An aspartate in a loop of the target, a SPOR domain-containing protein from Methyloceanibacter, meets several side chains of the starting nanobody. Strands and a helix end complete the site.

Target: MMAQPNMMPVPSIQQPGAAPQQMAAATPAAAPPAAASSYVVQLGSTKSQTDALANFADAQQKYPSLLGSYQPLVRKTDLGPKGTWYRLQVGPLADKDAAYRLCGQLKAKGHGDCLVMAQ

Starting binder: QVQLVETGGGLVQAGGSLRLSCVASGGTSSIYIMGWFRQAPGKERDFVAGIYRSDDSIYYQDSVKGRFTISRDNAKNTVYLQMNSLKPEDTAVYYCKASRREGDDGFILETVWGRGTLVTVSS

In silico complex, binder last:
């Protein structure tokens, strides 16, 4: 018999601390920035980490309103006979809609190499 | 390796129309974007239009919306740019671009450019 009795019952003076105890945790209406994102936006790939970082710097200068607040994420991917590649990503983004919005804005400016990826 | 060949450029009077074609060959099943860019004399290469293979999403630069239409024929691995109501400021070398990817993780392997086709719009 756990958890429950809770209930309720009794609000009177004895609205024990049980009634309001979680309220503060449930109040925040604004979504905080995600501490660990489930989404990134991939901007392209290169044969070296140096090229990936240079491409990000160029993209950031070209689209400062879209990319100016991001740091690059460079993920190494080994494709065996096709070689080692470095994927340039930005994030974390808090939700899927934010990732798709960023990607759509980049595509509209001509950066069509743009993929939304879950992590 | 993907190769791109543009055709359809030429000289046209202002107000006229022109249709560009870009034929892709090679490993074309890996292409997920095709599009058009242009470079006017003395300017940087600039985006015109792009089309995603997977869902036919289409994007245009604002200055060409309503005048230019991008379309594709997957059976021929061809992307078209119909250019209507042409203006002298549309004069440029027009380049086809393709982006290819590999794997289910969406990894992008490379971007490929065509040689370009010259469009001249006279007043």
């Amino acid at each position: 018999m756990m958890a429950q009795p809770n209930m309720m019952p009794v609000p009177s003076i004895q609205q024990p601390g049980a009634a309001p105890q979680q309220m503060a945790a449930a109040t925040p209406a604004a979504a905080p920035p995600a501490a660990a994102s489930s989404y990134v936006v991939q901007l392209g790939s290169t044969k070296s980490q140096t090229d990936a970082l240079a491409n990000f710097a160029d993209a950031q200068q070209k689209y400062p309103s879209l990319l100016g607040s991001y740091q690059p994420l460079v993920r190494k991917t080994d494709l065996g006979p096709k070689g080692t590649w470095y994927r340039l990503q930005v994030g974390p983004l808090a939700d899927k809609d934010a990732a798709y919005r960023l990607c759509g804005q980049l595509k509209a400016k001509g950066h069509g190499d743009c993929l939304v990826m879950a992590q | 390796q993907v190769q791109l060949v543009e055709t359809g450029g030429g000289l046209v009077q202002a107000g006229g129309s022109l249709r560009l074609s870009c034929v892709a060959s090679g490993g074309t099943s890996s292409i997920y974007i095709m599009g058009w860019f242009r470079q006017a004399p003395g300017k940087e290469r600039d985006f015109v239009a792009g089309i995603y293979r997977s869902d036919d999403s289409i994007y245009y630069q604002d200055s060409v919306k309503g005048r230019f239409t991008i379309s594709r024929d997957n059976a021929k691995n061809t992307v078209y740019l119909q250019m209507n109501s042409l203006k002298p400021e549309d004069t440029a070398v027009y380049y086809c671009k393709a982006s290819r990817r590999e794997g289910d993780d969406g990894f992008i392997l490379e971007t490929v450019w065509g040689r370009g086709t010259l469009v001249t719009v006279s007043s």

All structures and binding effects here are computed rather than measured. Numbering runs sequentially along each chain, not by an antibody scheme, and all substitutions are in the binder.

## Variant 1

p.Tyr59Arg leaves the predicted hold on the target looser than that of the starting design, which remains the running best. The CDR2 tyrosine rests against target helix residues Lys107 and Ala108, whereas the arginine variant cannot be placed reliably. Losing the ring and bringing positive charge near a lysine may both contribute.

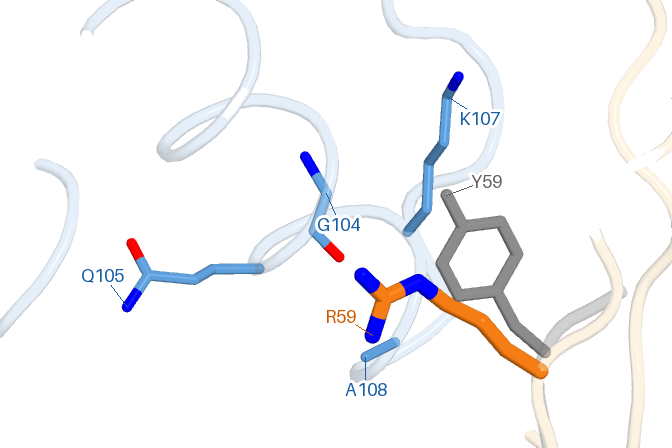
p.Tyr59Arg laid onto the earlier pose, with the old side chain gray, the new one orange and target residues, including Lys107 and Ala108, blue. Here and below, any dashes link polar atoms that lie close in one sampled model; the text goes by what most predictions agree on, which may be fewer bonds.

## Variant 2

After p.Leu109Thr, the binder is expected to show near parity in affinity with the running best. This CDR3 position trades packing on target Trp85 for a backbone hydrogen bond to target Ser45, perhaps an even exchange. Leucine stays.

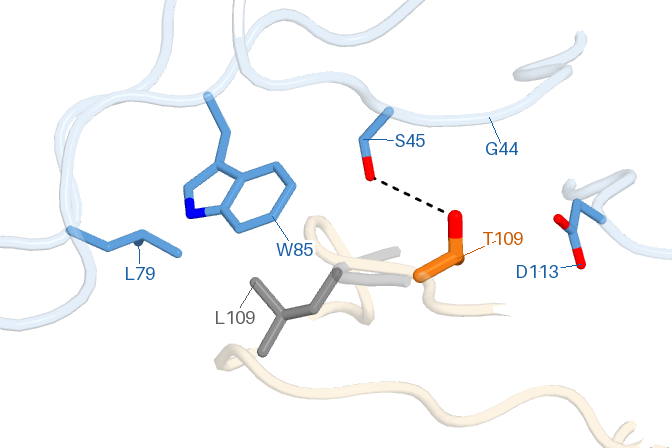
p.Leu109Thr near target Ser45 and Trp85.

## Variant 3

For p.Ser29Phe/p.Asp104Ala/p.Leu109His, predicted affinity is up, giving a new running best. Where leucine lies against target Trp85, His109 instead packs against target Gly44, Ser45 and Asp113, hydrogen-bonding to Asp113 and the Ser45 backbone. The binder shifts, and its Ile33 and Arg101 gain contacts with Asp113. Positions 29 and 104 make no lasting contact before or after. A ring that both donates and accepts hydrogen bonds plausibly suits this polar spot, but the three substitutions are not separated here.

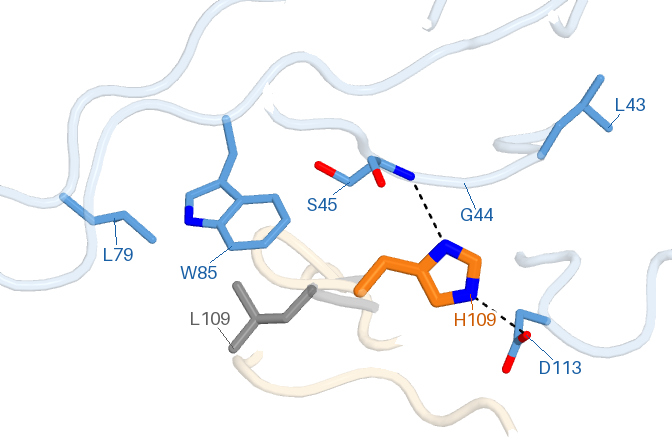
p.Leu109His near target Gly44, Ser45, Trp85 and Asp113.

## Variant 4

p.Arg100Tyr/p.Asp105Trp/p.His109Val leaves the modelled hold far looser and is dropped. Neither Tyr100 nor Val109 engages the target steadily, and position 105 exchanges target Gln42 and Met117 for Leu79 as the binder moves. Valine cannot reproduce the histidine's side-chain hydrogen bonds, which may be part of the cost.

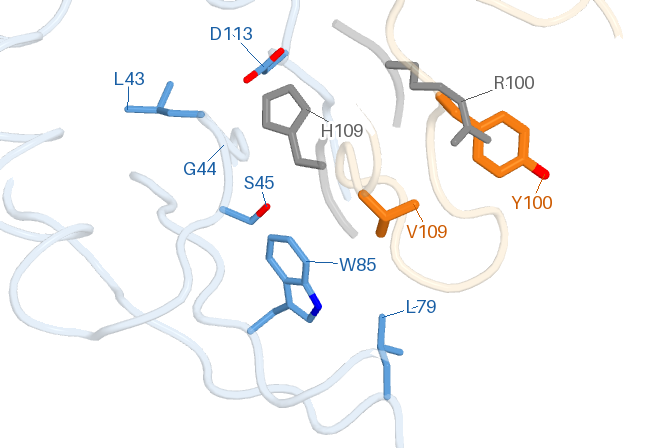
p.Arg100Tyr/p.His109Val near target Gly44, Ser45 and Asp113.

## Variant 5

After p.Arg100Ala, the binder is predicted to lose affinity, so arginine stays. Arg100 only grazes target Asp113, yet without it binder Arg101 loses its bond to the target Cys114 backbone, and His109 leaves target Gly44. It may help shape CDR3.

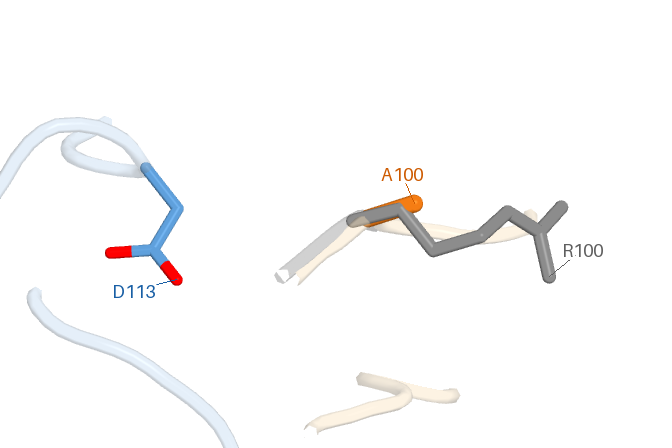
p.Arg100Ala beside target Asp113.

## Variant 6

For p.Tyr52Met/p.Arg100Lys/p.Phe107Arg, computed affinity is sharply down, and the running best stands. No dependable binding mode emerges. The set removes two aromatic rings: Tyr52, which hydrogen-bonds to the target Lys107 backbone, and Phe107, which covers target Thr77, Leu79 and Arg87. The new arginine might also repel Arg87.

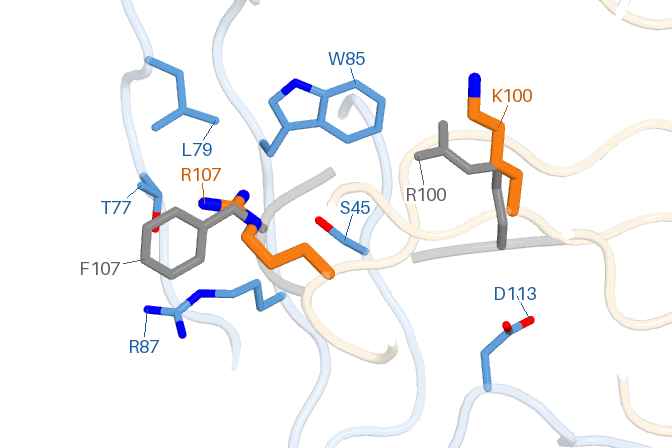
p.Arg100Lys/p.Phe107Arg laid onto the earlier pose near target Leu79, Arg87 and Asp113.

## Variant 7

p.Gly106Leu/p.Ile108Ala/p.His109Phe leaves the predicted hold far looser and is not kept. The binder's placement becomes uncertain. Alanine is probably too short to replace Ile108 against target Leu79, Lys82 and Trp85, phenylalanine lacks histidine's polar nitrogens, and leucine may restrict the loop near target Gln42. Their separate costs are unknown.

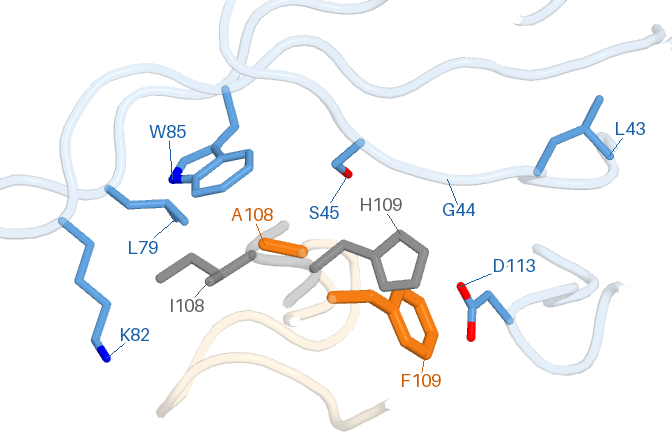
p.Ile108Ala/p.His109Phe near target Leu79, Lys82, Trp85 and Asp113.

## Variant 8

After p.Gly106Arg, a loss in affinity is expected, and glycine stays. The backbone bond from position 106 to target Gln42 survives, but binder Ser99, Arg101 and Asp105 lose bonds to target Asp113, Cys114 and Gln42, respectively. Glycine may permit a loop shape that aligns these neighbours.

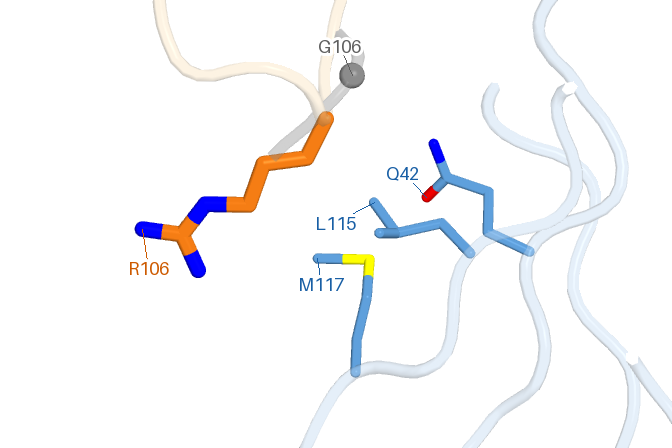
p.Gly106Arg near target Gln42, Leu115 and Met117.

## Variant 9

For p.Ser99Ala/p.Arg101Ile/p.Phe107Leu, predicted affinity falls steeply, and the set is discarded. It removes the side chains through which Ser99 and Arg101 hydrogen-bond to the target's Asp113 loop, along with the ring against target Arg87. With no trustworthy model of the complex, the lost polar groups are only a plausible cause.

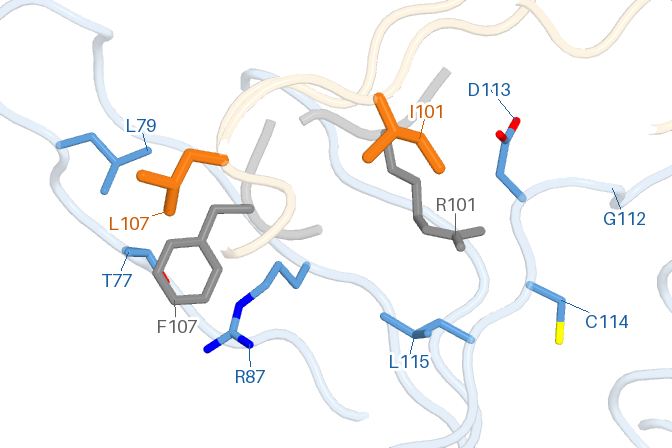
p.Arg101Ile/p.Phe107Leu laid onto the earlier pose near target Arg87, Asp113 and Cys114.

## Variant 10

p.Phe107Gln leaves the modelled hold tighter and joins the running best. Glutamine keeps the backbone bond to target Ser45 but gives up packing on target Thr77, Leu79 and Arg87. Elsewhere, binder framework residue Glu44 meets target Lys62. The ring appears dispensable, although the local contacts do not explain the gain.

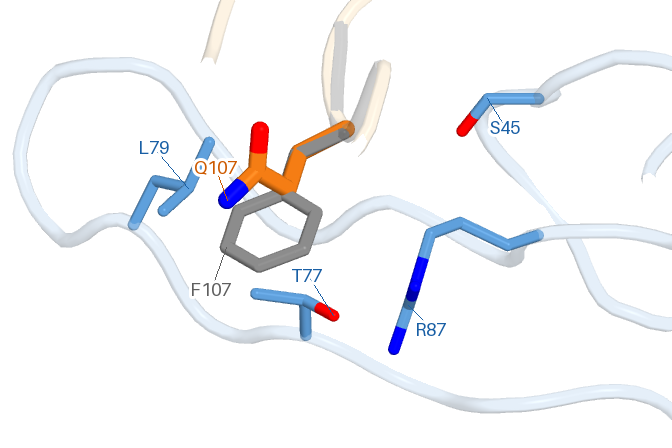
p.Phe107Gln near target Ser45, Thr77, Leu79 and Arg87.

## Variant 11

After p.Arg101Asn, the binder shows a large predicted loss in affinity, so arginine is retained. Asparagine still engages target Asp113 and adds a bond to target Gln42, but no longer reaches Leu115. The salt bridge from binder Glu102 to target Lys82 disappears, as does the His109 bond to the Ser45 backbone. Arginine's length or charge may sustain the wider arrangement.

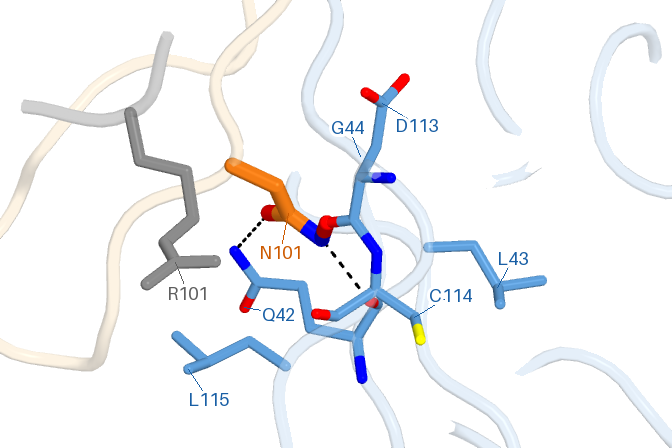
p.Arg101Asn near target Gln42, Asp113 and Leu115.

## Variant 12

For p.His109Leu, computed affinity is far down, and histidine stays. Leucine touches target Asp113 and bonds to target Ser45 through its own backbone, but its side chain cannot hydrogen-bond. Binder Asp105 also loses contacts with target Gln42 and Met117. This reversion isolates position 109 and suggests that its polar ring matters more than the contacts gained elsewhere.

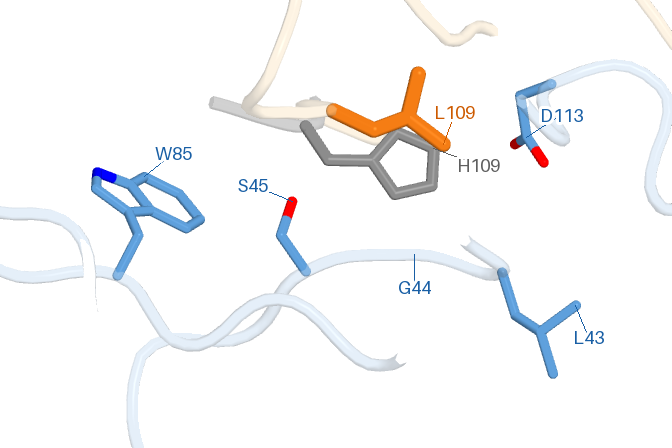
p.His109Leu near target Gly44, Ser45 and Asp113.

## Variant 13

p.Tyr59Asp/p.Lys97Glu leaves the expected hold far looser and is not carried forward. No reliable complex is obtained. Lys97 only brushes target Gly110, whereas Tyr59 lies on target Lys107 and Ala108. Loss of the ring would fit variant 1, but the added negative charge could also matter.

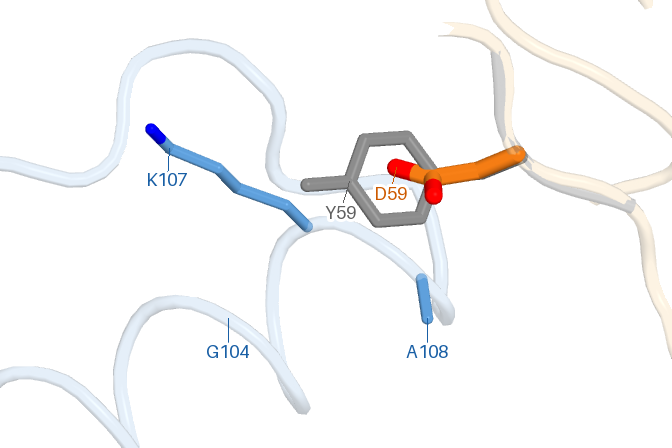
p.Tyr59Asp laid onto the earlier pose near target Lys107 and Ala108.

## Variant 14

After p.Thr111Asn, predicted affinity falls below that of the running best, which stands. Thr111 has no stable target contact at this stage, and asparagine just skims target Asp113. These contacts do not explain the loss.

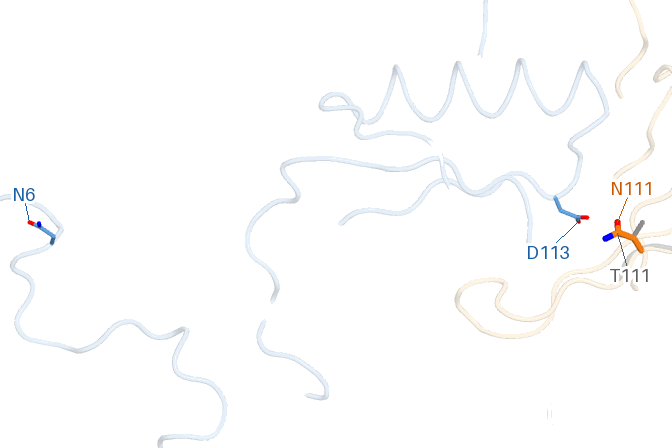
p.Thr111Asn with target Asn6 and Asp113.

## Variant 15

For p.Ile33Asn/p.Gln107Phe/p.His109Tyr, modelled affinity is down, and the set is dropped. Asn33 in CDR1 replaces packing on target Gly112 and Asp113 with hydrogen bonds, Phe107 regains strand packing, and Tyr109 spreads along target Gln42 to Ser45. However, binder Arg101, Glu102 and Asp105 each lose an interaction, so the new contacts may displace more useful ones.

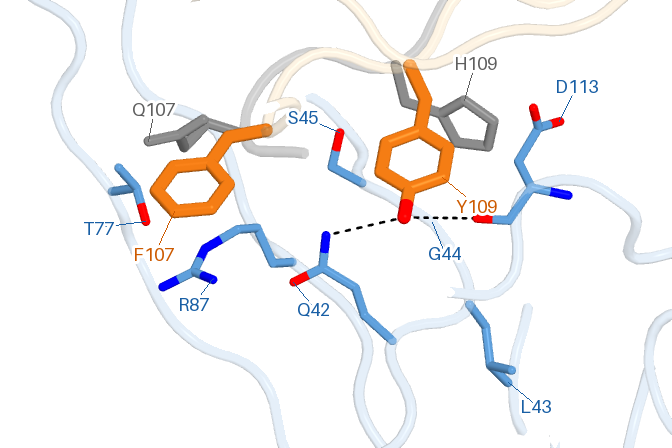
p.Gln107Phe/p.His109Tyr near target Gln42, Ser45, Arg87 and Asp113.

## Variant 16

p.Arg53Trp/p.Gln107Phe/p.His109Phe leaves the predicted hold far looser, and the running best is unchanged. Position 53 has no persistent contact either way. In a shifted complex, Phe107 lies on target Arg87 and Met117, while Phe109 touches target Asp113 without hydrogen-bonding to it. That missing bond echoes variant 12, though it is not isolated here.

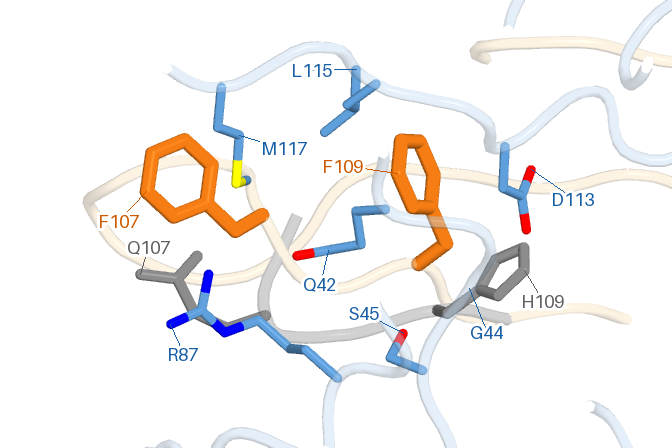
p.Gln107Phe/p.His109Phe near target Arg87, Asp113, Leu115 and Met117.

## Variant 17

After p.Asp55Ser/p.Thr111Val, the binder is predicted to gain affinity and becomes the running best. Neither position, in CDR2 and CDR3 respectively, contacts the target consistently before or after. The contacts leave the gain unexplained, and neither substitution can be credited alone.

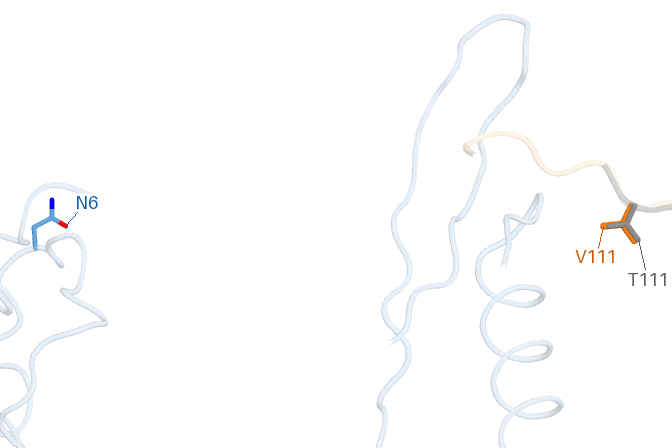
p.Thr111Val with target Asn6.

## Variant 18

For p.Ser99Gly/p.Arg100Gln, predicted affinity is sharply down, and the pair is rejected. The Ser99 hydrogen bond and the light Arg100 contact with target Asp113 both vanish, and binder Arg101 lets go of that residue too. A new backbone bond from binder Asp105 to target Arg87 apparently cannot compensate.

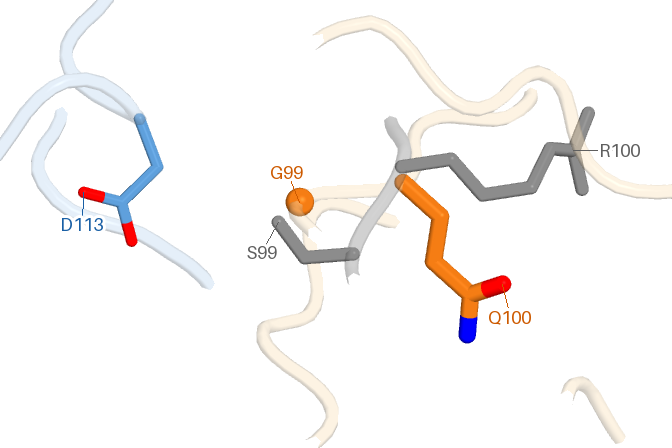
p.Ser99Gly/p.Arg100Gln beside target Asp113.

## What the target favors

The best design overall is variant 17, which carries p.Ser29Phe/p.Asp55Ser/p.Asp104Ala/p.Phe107Gln/p.Leu109His/p.Thr111Val. Its interface is modelled with confidence, and its predicted binding far exceeds that of the start.

Final binder: QVQLVETGGGLVQAGGSLRLSCVASGGTFSIYIMGWFRQAPGKERDFVAGIYRSSDSIYYQDSVKGRFTISRDNAKNTVYLQMNSLKPEDTAVYYCKASRREGADGQIHEVVWGRGTLVTVSS

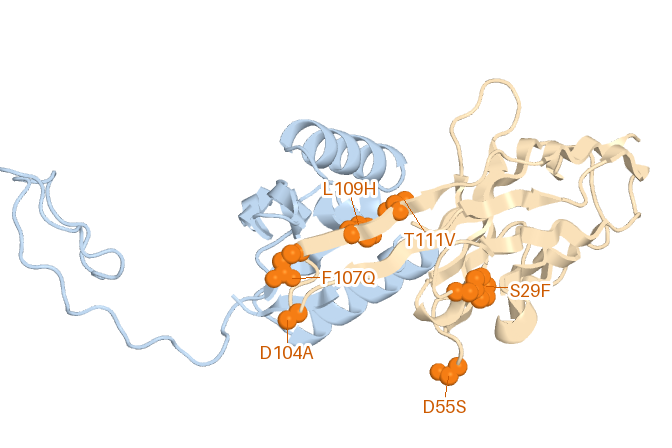
The final complex, with the target pale blue, the binder pale orange and side chains that differ from the start as orange spheres.

The predictions favor a polar network around target Asp113: histidine at binder position 109 bridging to target Ser45, a small hydroxyl side chain at 99, and a long arginine at 101 reaching target Leu115. Binder Arg100 and Gly106 appear to support this arrangement, and glutamine is preferred to phenylalanine at 107.

Around that network, the favored designs keep aromatic Phe47, Tyr52 and Tyr59 against the target stretch from Lys107 to Gly112, hydrophobic Ile108 on target Leu79 and Trp85, and acidic Glu102 paired with target Lys82. Of these, only Tyr59 is tested alone. The predictions disfavor charge at binder position 59, a nonpolar replacement for His109, shorter side chains at 100 or 101, and bulk at 106.